# Reading a nanobody interface, one variant at a time

Target, the DUF4224 domain-containing protein from Chitiniphilus shinanonensis: MIRLDRERLREITGLQQRGAQVRWFKRHFGVELPCDQAGPILTEQAFEALVNKRCGIFAGAEGVQSARPRVHPRSR

Starting binder, a nanobody numbered sequentially along its chain: QVQLQESGGGLVQAGGSLRLSCAASGSTGSISFMGWYRQAPGKQREFVAISSVRSSLYAGSVKGRFTISRDNAKNTVYLQMNSLEPEDTAVYYCNVMDVDSQYWGQGTQVTVSA

The predicted pose of the binder on its target:
């Protein structure tokens, strides 16, 4: 699996600093990603999965019904 | 609130092209993602493409054939669909997300005949 590099993370989030990028993923997807010198550790495939999960789309699950987003998400 | 207006669907022969548009209006200043999902009859809605600030992500089945682009001044996302195949036949839905909310369009039908 190919990890998102610094340039891709900057393009996805619009943010330069890795701490800000981690908080951005927390705000948008509710996940606390591990982080190293290059930023949040996340593959392209895992990012797609986060997007789908937020939309209520779950690959590989039978009888899937759309999950509704929480009205008041835990992260700000 | 955000309101979405989709357009550009239709009937096309295999090998053809279509361009979908989705214009967002209302409280659009916090929109982080604009993208497209699709749903064929009897199947689950599936990811097609999404555009963030300066980056795009595509489903593997559409890479190289579809291009997502975004006009931030108009809050509009486009999906250029080239080399269409019958398997691309579906209702295409615009999806728009900000930090706390997401919005779906009504869908536009794309039909690709053999």
């Amino acid at each position: 699996m190919i990890r998102l590099d610094r340039e891709r993370l900057r393009e996805i989030t619009g943010l330069q600093q890795r701490g800000a990028q981690v908080r951005w993923f927390k705000r948008h997807f509710g996940v606390e990603l591990p982080c190293d010198q290059a930023g949040p550790i996340l593959t392209e495939q895992a990012f797609e999965a986060l997007v789908n999960k937020r939309c209520g789309i779950f690959a590989g699950a039978e009888g899937v019904q759309s999950a509704r987003p929480r009205v008041h998400p835990r992260s700000r | 609130q955000v309101q979405l207006q989709e357009s550009g669907g239709g009937l096309v022969q295999a090998g053809g092209s279509l361009r979908l548009s989705c214009a967002a209006s209302g409280s659009t200043g916090s929109i982080s993602f604009m993208g497209w999902y699709r749903q064929a009859p009897g199947k689950q809605r599936e990811f097609v493409a999404i555009s963030s600030v300066r980056s795009s992500l595509y489903a593997g089945s559409v890479k190289g054939r579809f291009t997502i682009s975004r006009d931030n001044a108009k809050n509009t996302v486009y999906l250029q669909m080239n080399s269409l195949e019958p398997e691309d036949t579906a209702v295409y839905y615009c999806n728009v997300m900000d930090v706390d909310s997401q919005y779906w369009g009504q869908g536009t039908q794309v039909t690709v005949s053999a």

All the structures and binding effects below are computed, not measured, and any of them could be mistaken.

## Histidine in place of Ser32 and alanine in place of Phe33

Determine whether binding rises after histidine in place of Ser32 and alanine in place of Phe33, two neighbors in the binder's CDR1.

Prediction: No, it falls, and the current lead stays the starting design. There, Ser32 hydrogen-bonds to the target's His28, while Phe33 lies against Trp24, His28, Phe29 and Phe47. The variant's model is too uncertain to show what replaces these contacts. One inference is that alanine is too small to fill the space phenylalanine occupied, though the two mutations can't be separated.

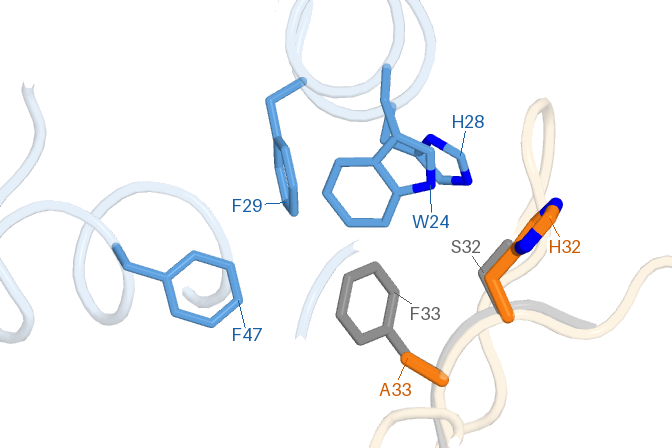
Histidine in place of Ser32 and alanine in place of Phe33, laid onto the earlier design's pose, with old side chains gray, new ones orange and target residues Trp24, His28, Phe29 and Phe47 blue. These views use one predicted model apiece and draw its polar contacts as dashes; the description keeps to bonds found in a majority of the models.

## Tyrosine in place of Phe33 and methionine in place of Asp98

Do tyrosine in place of Phe33 and methionine in place of Asp98 make this binder stickier to the target?

Prediction: No, less sticky, so the lead is unchanged. Phe33 has the aromatic surroundings just described, and Asp98, in CDR3, uses its backbone to hydrogen-bond to the target's Arg54. Neither new residue can be placed reliably. Tyrosine adds a polar hydroxyl to a ring in mostly nonpolar company, which may be unwelcome, but methionine could equally be the cause.

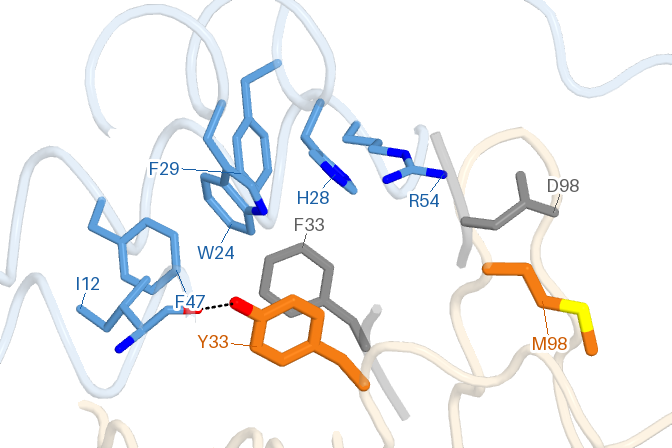
Tyrosine in place of Phe33 and methionine in place of Asp98, with target residues including Trp24, His28, Phe29, Phe47 and Arg54.

## Proline in place of Arg54

After proline in place of Arg54, does the binder bind the target more or less avidly?

Prediction: Less avidly, it seems, and the lead stands. The binder's Arg54, in CDR2, lies against the target's Glu11 and shares a backbone-to-backbone hydrogen bond with it. The model gives no dependable position for the proline. A likely factor is the loss of a positive charge beside a negatively charged glutamate.

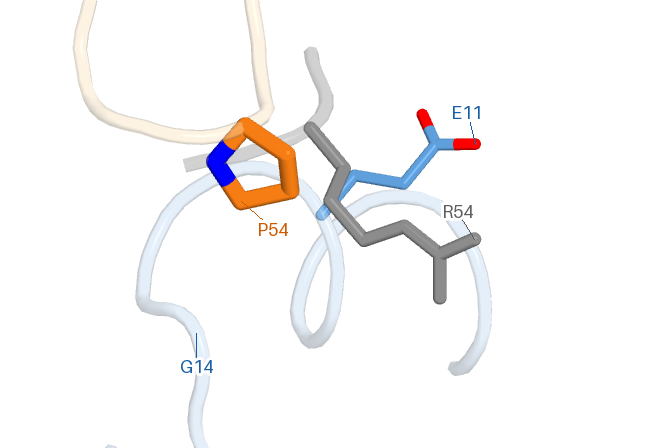
Proline in place of the binder's Arg54, near target residues Glu11 and Gly14.

## Tryptophan in place of Met97 and aspartate in place of Val99

Do tryptophan in place of Met97 and aspartate in place of Val99, both in CDR3, bring about stronger binding than that of the current lead?

Prediction: No, binding weakens, and the lead is kept. Met97 rests on the target's Arg54 and Cys55. Val99 touches Arg27 and His28, and its backbone hydrogen-bonds to Arg54. The replacements have no trustworthy placement. Tryptophan is much bulkier than methionine and may not fit, but the aspartate could also be responsible.

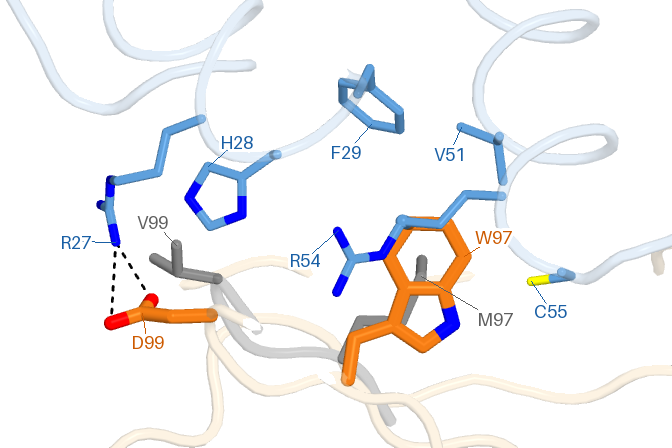
Tryptophan in place of Met97 and aspartate in place of Val99, with target residues including Arg27, His28, Arg54 and Cys55.

## Isoleucine in place of Phe33 and tryptophan in place of Leu57

Is the pairing of isoleucine in place of Phe33 with tryptophan in place of Leu57 a gain-of-affinity change?

Prediction: No, affinity is about unchanged, so the lead stays put. Isoleucine keeps only the contact with Trp24. In CDR2, Leu57 touches Glu44, Phe47 and Glu48; tryptophan gives up Glu48 but reaches Arg8 and Ile12. Contacts from the binder's Arg54 to Glu11 and from Val99 to His28 also disappear. The larger tryptophan surface may offset what is lost elsewhere.

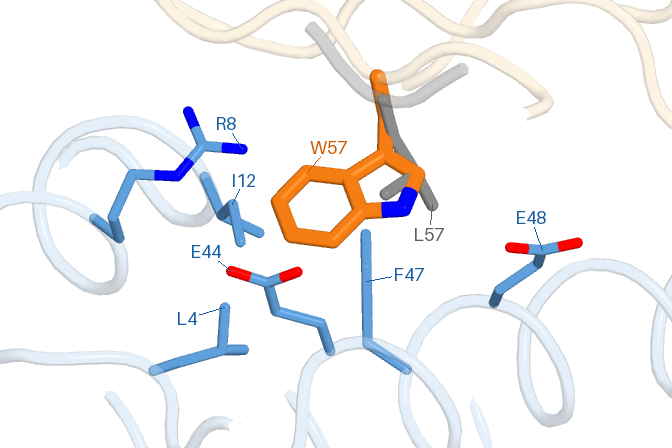
Tryptophan in place of Leu57, with target residues including Arg8, Ile12, Glu44 and Phe47.

## Glycine in place of Ser56

Determine whether binding rises after glycine in place of Ser56, in CDR2.

Prediction: No, it stays about flat, and the lead remains. Ser56 hydrogen-bonds to the target's Arg8 through its backbone, not its side chain. The model does not settle whether glycine keeps that bond. Since glycine removes only the side chain, the inference is that the serine hydroxyl contributes little.

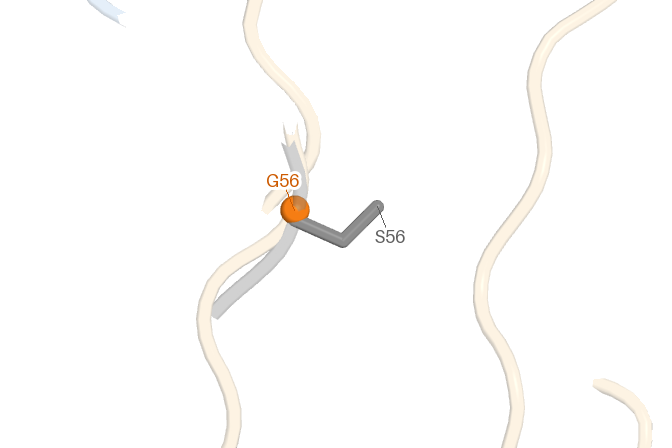
Glycine in place of Ser56, with no target residue close enough to be drawn.

## Glutamine in place of Ser32 and leucine in place of Met97

Do glutamine in place of Ser32 and leucine in place of Met97 make this binder stickier to the target?

Prediction: No, about equally sticky, so the lead holds. Glutamine touches His28 but loses serine's hydrogen bond to it. Leucine keeps methionine's contacts with Arg54 and Cys55, as might be expected of another nonpolar side chain of similar size. Elsewhere, the binder's Lys63 gains a salt bridge with Glu44, while Val99 loses its contacts with Arg27 and His28, and Ser101 loses its backbone hydrogen bond to Arg54.

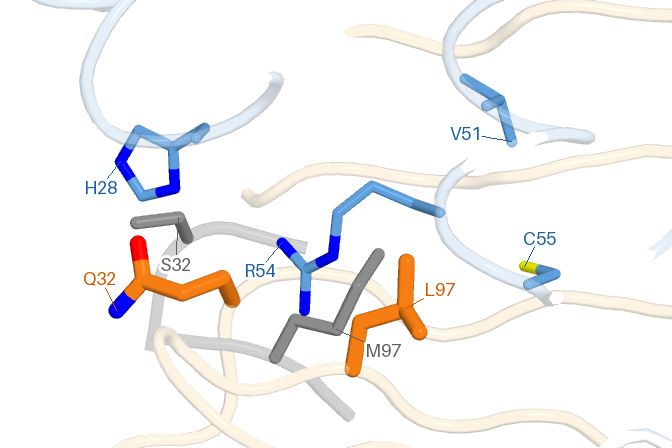
Glutamine in place of Ser32 and leucine in place of Met97, with target residues His28, Val51, Arg54 and Cys55.

## Leucine in place of Phe33 and serine in place of Val53

After leucine in place of Phe33 and serine in place of Val53, does the binder bind the target more or less avidly?

Prediction: Far more avidly, it seems, and this variant becomes the current lead. The contacts do not explain so large a gain. Leu33 touches only Phe29, where phenylalanine met four residues. In CDR2, Val53 rested on Gly14, whereas Ser53 makes only slight contact with the stretch from Glu11 to Gly14. Which mutation matters more is unresolved.

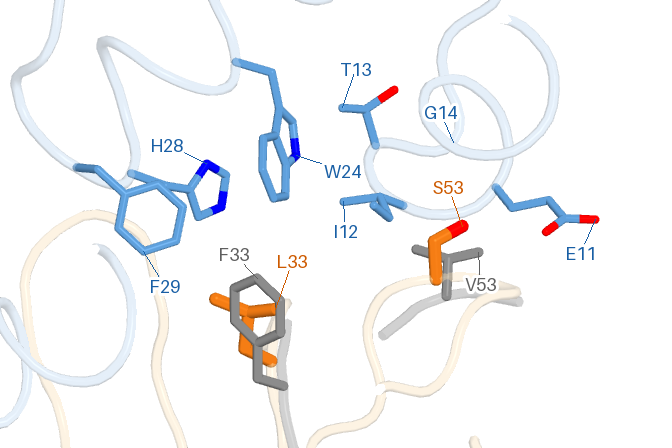
Leucine in place of Phe33 and serine in place of Val53, with target residues including Glu11, Gly14, Trp24 and Phe29.

## Asparagine in place of Ser55 and phenylalanine in place of Gln102

Do asparagine in place of Ser55 and phenylalanine in place of Gln102 bring about stronger binding than that of the current lead?

Prediction: No; binding roughly matches the lead, which is retained. In CDR2, Asn55 keeps serine's hydrogen bond to Arg8 and its contacts with Glu11 and Ile12, and adds a backbone-to-backbone hydrogen bond with Glu11. In CDR3, Gln102's side chain bonded to the backbone of Arg54; phenylalanine rests on Cys55 instead. Ser53 also gains a hydrogen bond to Glu11's backbone. Trading a polar contact for a nonpolar one at position 102 may leave little net change.

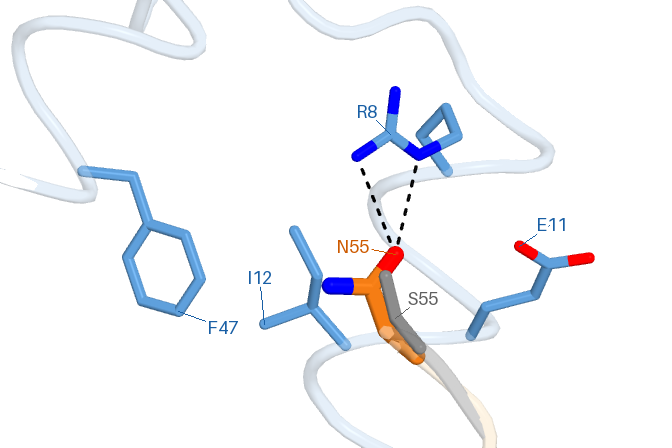
Asparagine in place of Ser55, with target residues Arg8, Glu11, Ile12 and Phe47.

## Leucine in place of Met97 and threonine in place of Asp98

Is the pairing of leucine in place of Met97 with threonine in place of Asp98 a gain-of-affinity change?

Prediction: Yes, affinity improves, and this variant is the new current lead. The contacts give no clear reason. Leu97 still rests on Arg54 and Cys55, Thr98 keeps the backbone hydrogen bond to Arg54, and Val99 loses its own. Leucine at 97 was also part of an earlier variant that came out level, which hints that threonine matters here, but neither mutation is tested alone.

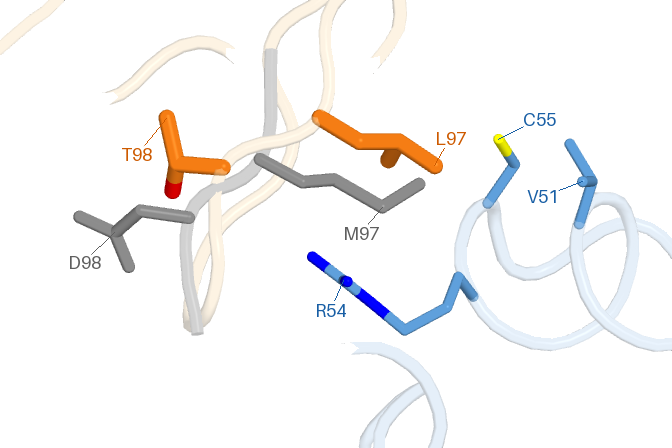
Leucine in place of Met97 and threonine in place of Asp98, with target residues Val51, Arg54 and Cys55.

## Leucine in place of Ser52 and tyrosine in place of Ser101

Determine whether binding rises after leucine in place of Ser52 and tyrosine in place of Ser101.

Prediction: No, it falls by a large margin, and the lead is untouched. Ser52, in CDR2, touches Ile12 and uses its side chain to hydrogen-bond to that residue's backbone. Ser101, in CDR3, bonds to Arg54 through its own backbone. Neither replacement is placed with confidence. Leucine's side chain cannot hydrogen-bond, a plausible part of the loss, though tyrosine's share is unknown.

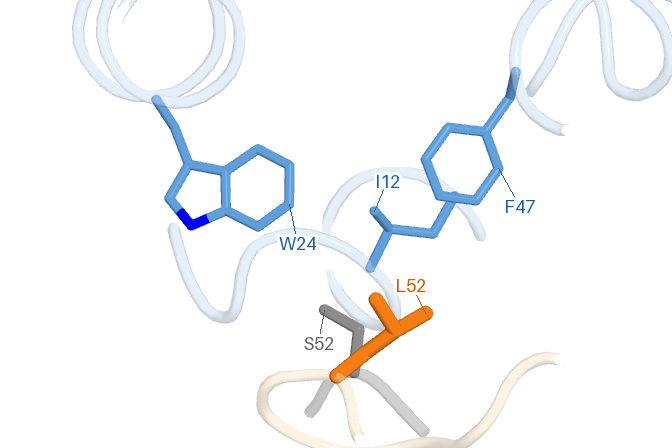
Leucine in place of Ser52, with target residues Ile12, Trp24 and Phe47.

## Valine in place of Gln102

Does valine in place of Gln102 make this binder stickier to the target?

Prediction: Yes, stickier, and the variant takes over as the current lead. In the previous lead, Gln102 made only passing contact with Arg54. Valine settles against both Arg54 and Cys55. The inference is that a compact nonpolar side chain suits this spot better than a polar one.

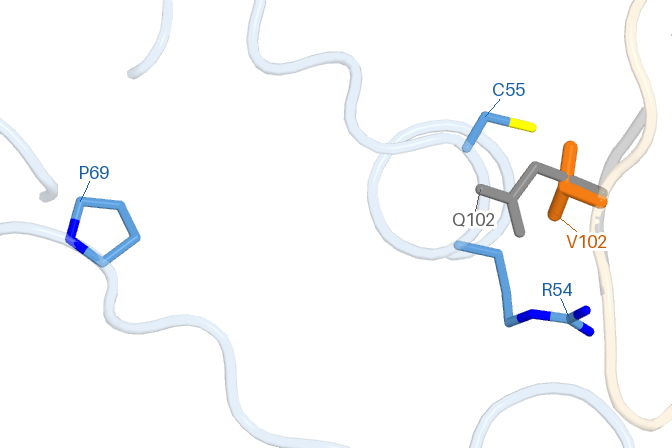
Valine in place of Gln102, with target residues Arg54, Cys55 and Pro69.

## Tryptophan in place of Val102

After tryptophan in place of Val102, does the binder bind the target more or less avidly?

Prediction: Far less avidly, it seems, so valine stays in the lead. Val102's contacts with Arg54 and Cys55 have no dependable counterpart in the variant's model. Tryptophan is nonpolar too, so size is the likelier problem: it is larger even than the phenylalanine that earlier came out level here.

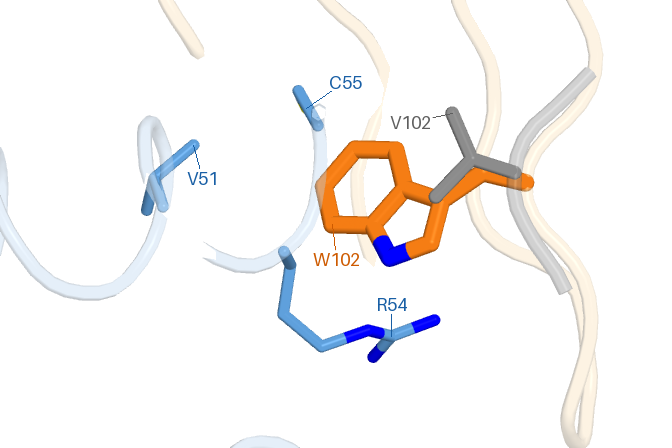
Tryptophan in place of Val102, laid onto the earlier design's pose, with target residues Val51, Arg54 and Cys55.

## Arginine in place of Ser53

Does arginine in place of Ser53 bring about stronger binding than that of the current lead?

Prediction: No; binding is about the same, and the lead is kept. Ser53's side chain hydrogen-bonds to the backbone of Glu11. Arginine gives that up and rests on Gly14, while Ser56 gains a backbone hydrogen bond to Arg8. One contact lost and others gained may roughly cancel.

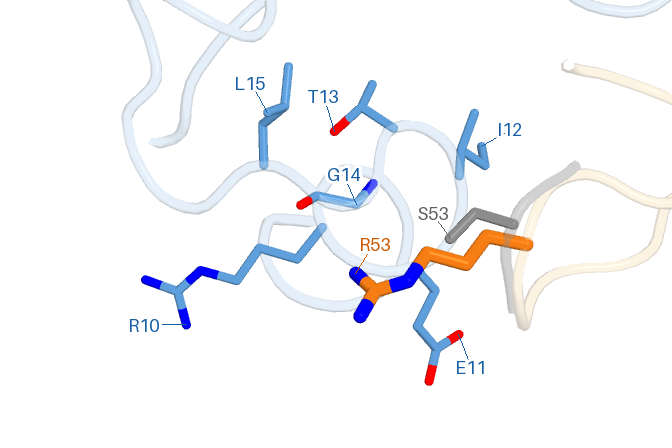
Arginine in place of Ser53, with target residues including Glu11, Ile12, Thr13 and Gly14.

## Arginine in place of Ser53 and glycine in place of Ser55

Is the pairing of arginine in place of Ser53 with glycine in place of Ser55 a gain-of-affinity change?

Prediction: Yes, affinity improves, and this variant becomes the current lead. Arg53 has no steady contact with the target. Gly55 loses serine's hydrogen bond to Arg8 and its contacts with Glu11 and Ile12, but keeps the backbone-to-backbone bond with Glu11. Arg54 loses its own such bond, while Ser52 gains a hydrogen bond to Glu11's backbone, Ser56 gains a backbone bond to Arg8, and Phe47 reaches Val51. Arginine alone came out level, so glycine appears to matter, at least beside Arg53. Its lack of a side chain may let its neighbors settle better.

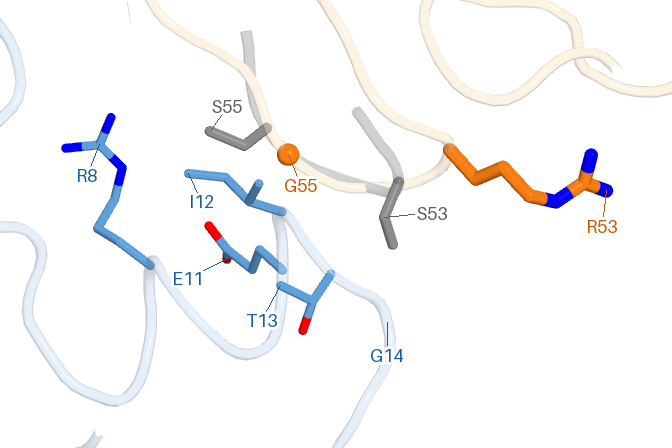
Arginine in place of Ser53 and glycine in place of Ser55, with target residues Arg8, Glu11, Ile12, Thr13 and Gly14.

## Tyrosine in place of Ile50 and leucine in place of Val102

Determine whether binding rises after tyrosine in place of Ile50 and leucine in place of Val102.

Prediction: No, it falls steeply, and the lead survives. In CDR2, Tyr50 still touches Val51, as isoleucine did. Leu102 keeps Cys55 but loses Arg54, and Phe47 loses Val51. These modest changes do not fully account for the drop. Both new side chains are larger than the old ones, so crowding is possible at either position.

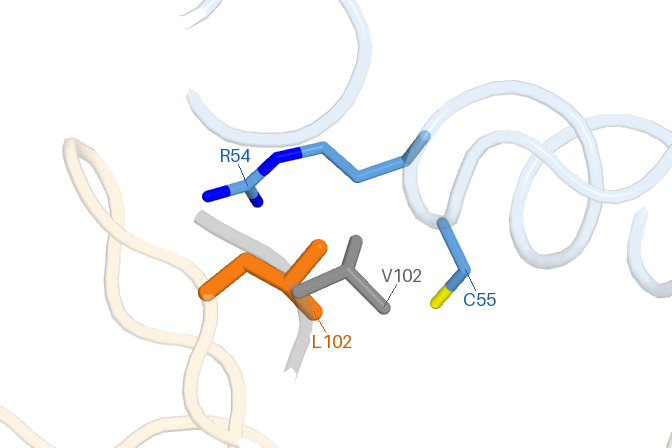
Leucine in place of Val102, with target residues Arg54 and Cys55.

## Leucine in place of Ser32 and valine in place of Leu33

Do leucine in place of Ser32 and valine in place of Leu33 make this binder stickier to the target?

Prediction: No, far less sticky, and the lead carries on. Leu32 still touches His28 but loses serine's hydrogen bond, and Val33 loses leucine's contact with Trp24. Phe47 also loses Val51, while Ile50 gains Phe47 and Trp104 gains Ile57. Putting a nonpolar side chain at 32 may be costly, since polar glutamine came out level there, but valine's part cannot be ruled out.

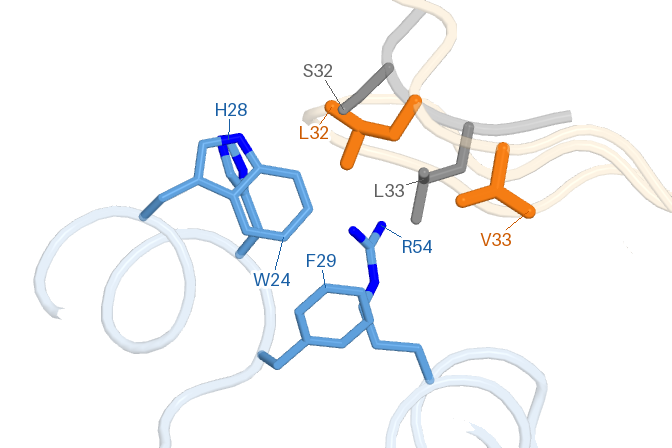
Leucine in place of Ser32 and valine in place of Leu33, with target residues Trp24, His28, Phe29 and Arg54.

## Threonine in place of Ser32 and alanine in place of Ser56

After threonine in place of Ser32 and alanine in place of Ser56, does the binder bind the target more or less avidly?

Prediction: Apparently neither; binding looks about unchanged, and the lead stays. Thr32 touches His28 without the hydrogen bond, and Ala56 keeps the backbone bond to Arg8. Contacts from Leu33 to Trp24, Gln44 to Phe58 and Phe47 to Val51 disappear, with no visible cost. Threonine, like serine, carries a hydroxyl, which may be why it is tolerated.

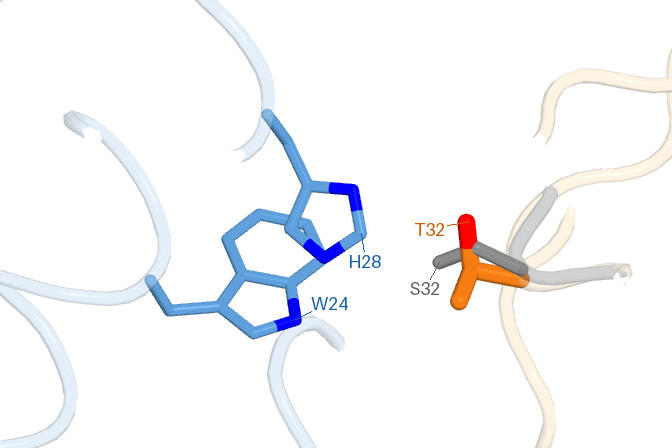
Threonine in place of Ser32, with target residues Trp24 and His28.

## The overall best design

The best design is the variant with Arg53 and Gly55, which also carries Leu33, Leu97, Thr98 and Val102. It is predicted to bind far better than the starting design, and its interface is modelled with confidence.

Final design: QVQLQESGGGLVQAGGSLRLSCAASGSTGSISLMGWYRQAPGKQREFVAISSRRGSLYAGSVKGRFTISRDNAKNTVYLQMNSLEPEDTAVYYCNVLTVDSVYWGQGTQVTVSA

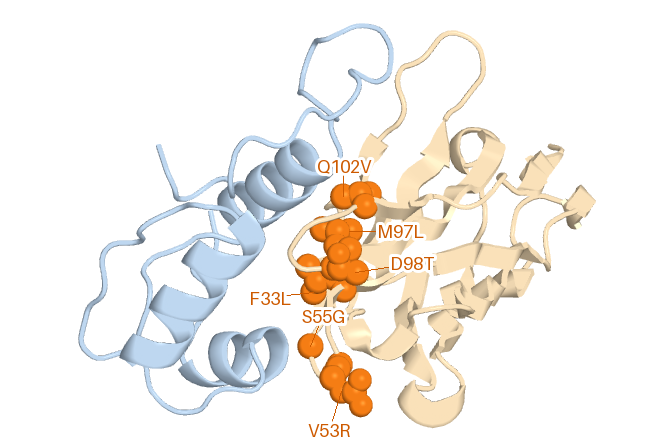
The whole final complex, with the target pale blue, the binder pale orange, and the side chains that differ from the start shown as orange spheres.

## What this target wants from a binder

In CDR1, the predictions favor leucine at position 33, near Trp24 and Phe29. Isoleucine came out level with phenylalanine, while alanine, tyrosine and valine appeared only in losing pairs. Position 32, beside His28, accepts serine, glutamine or threonine; leucine and histidine are doubtful, though each was tried only with a change at 33.

In CDR2, the predictions favor keeping Arg54 near the negative Glu11 and a small polar serine at 52 near Ile12. Glycine at 55 looks helpful alongside Arg53. Position 56 works mainly through its backbone, so its side chain matters little. At position 57, leucine and tryptophan both seem workable against Phe47 and Glu44.

In CDR3, the surface formed by Arg54 and Cys55 favors leucine at 97 and compact valine at 102. Tryptophan at 102 is the clearest thing to avoid, and leucine there is suspect, though it was tried only with tyrosine at 50. Threonine at 98 looks favorable beside Leu97.

Contact lists alone are an imperfect guide: the first large predicted gain came with fewer clear contacts, and several lost contacts cost nothing visible.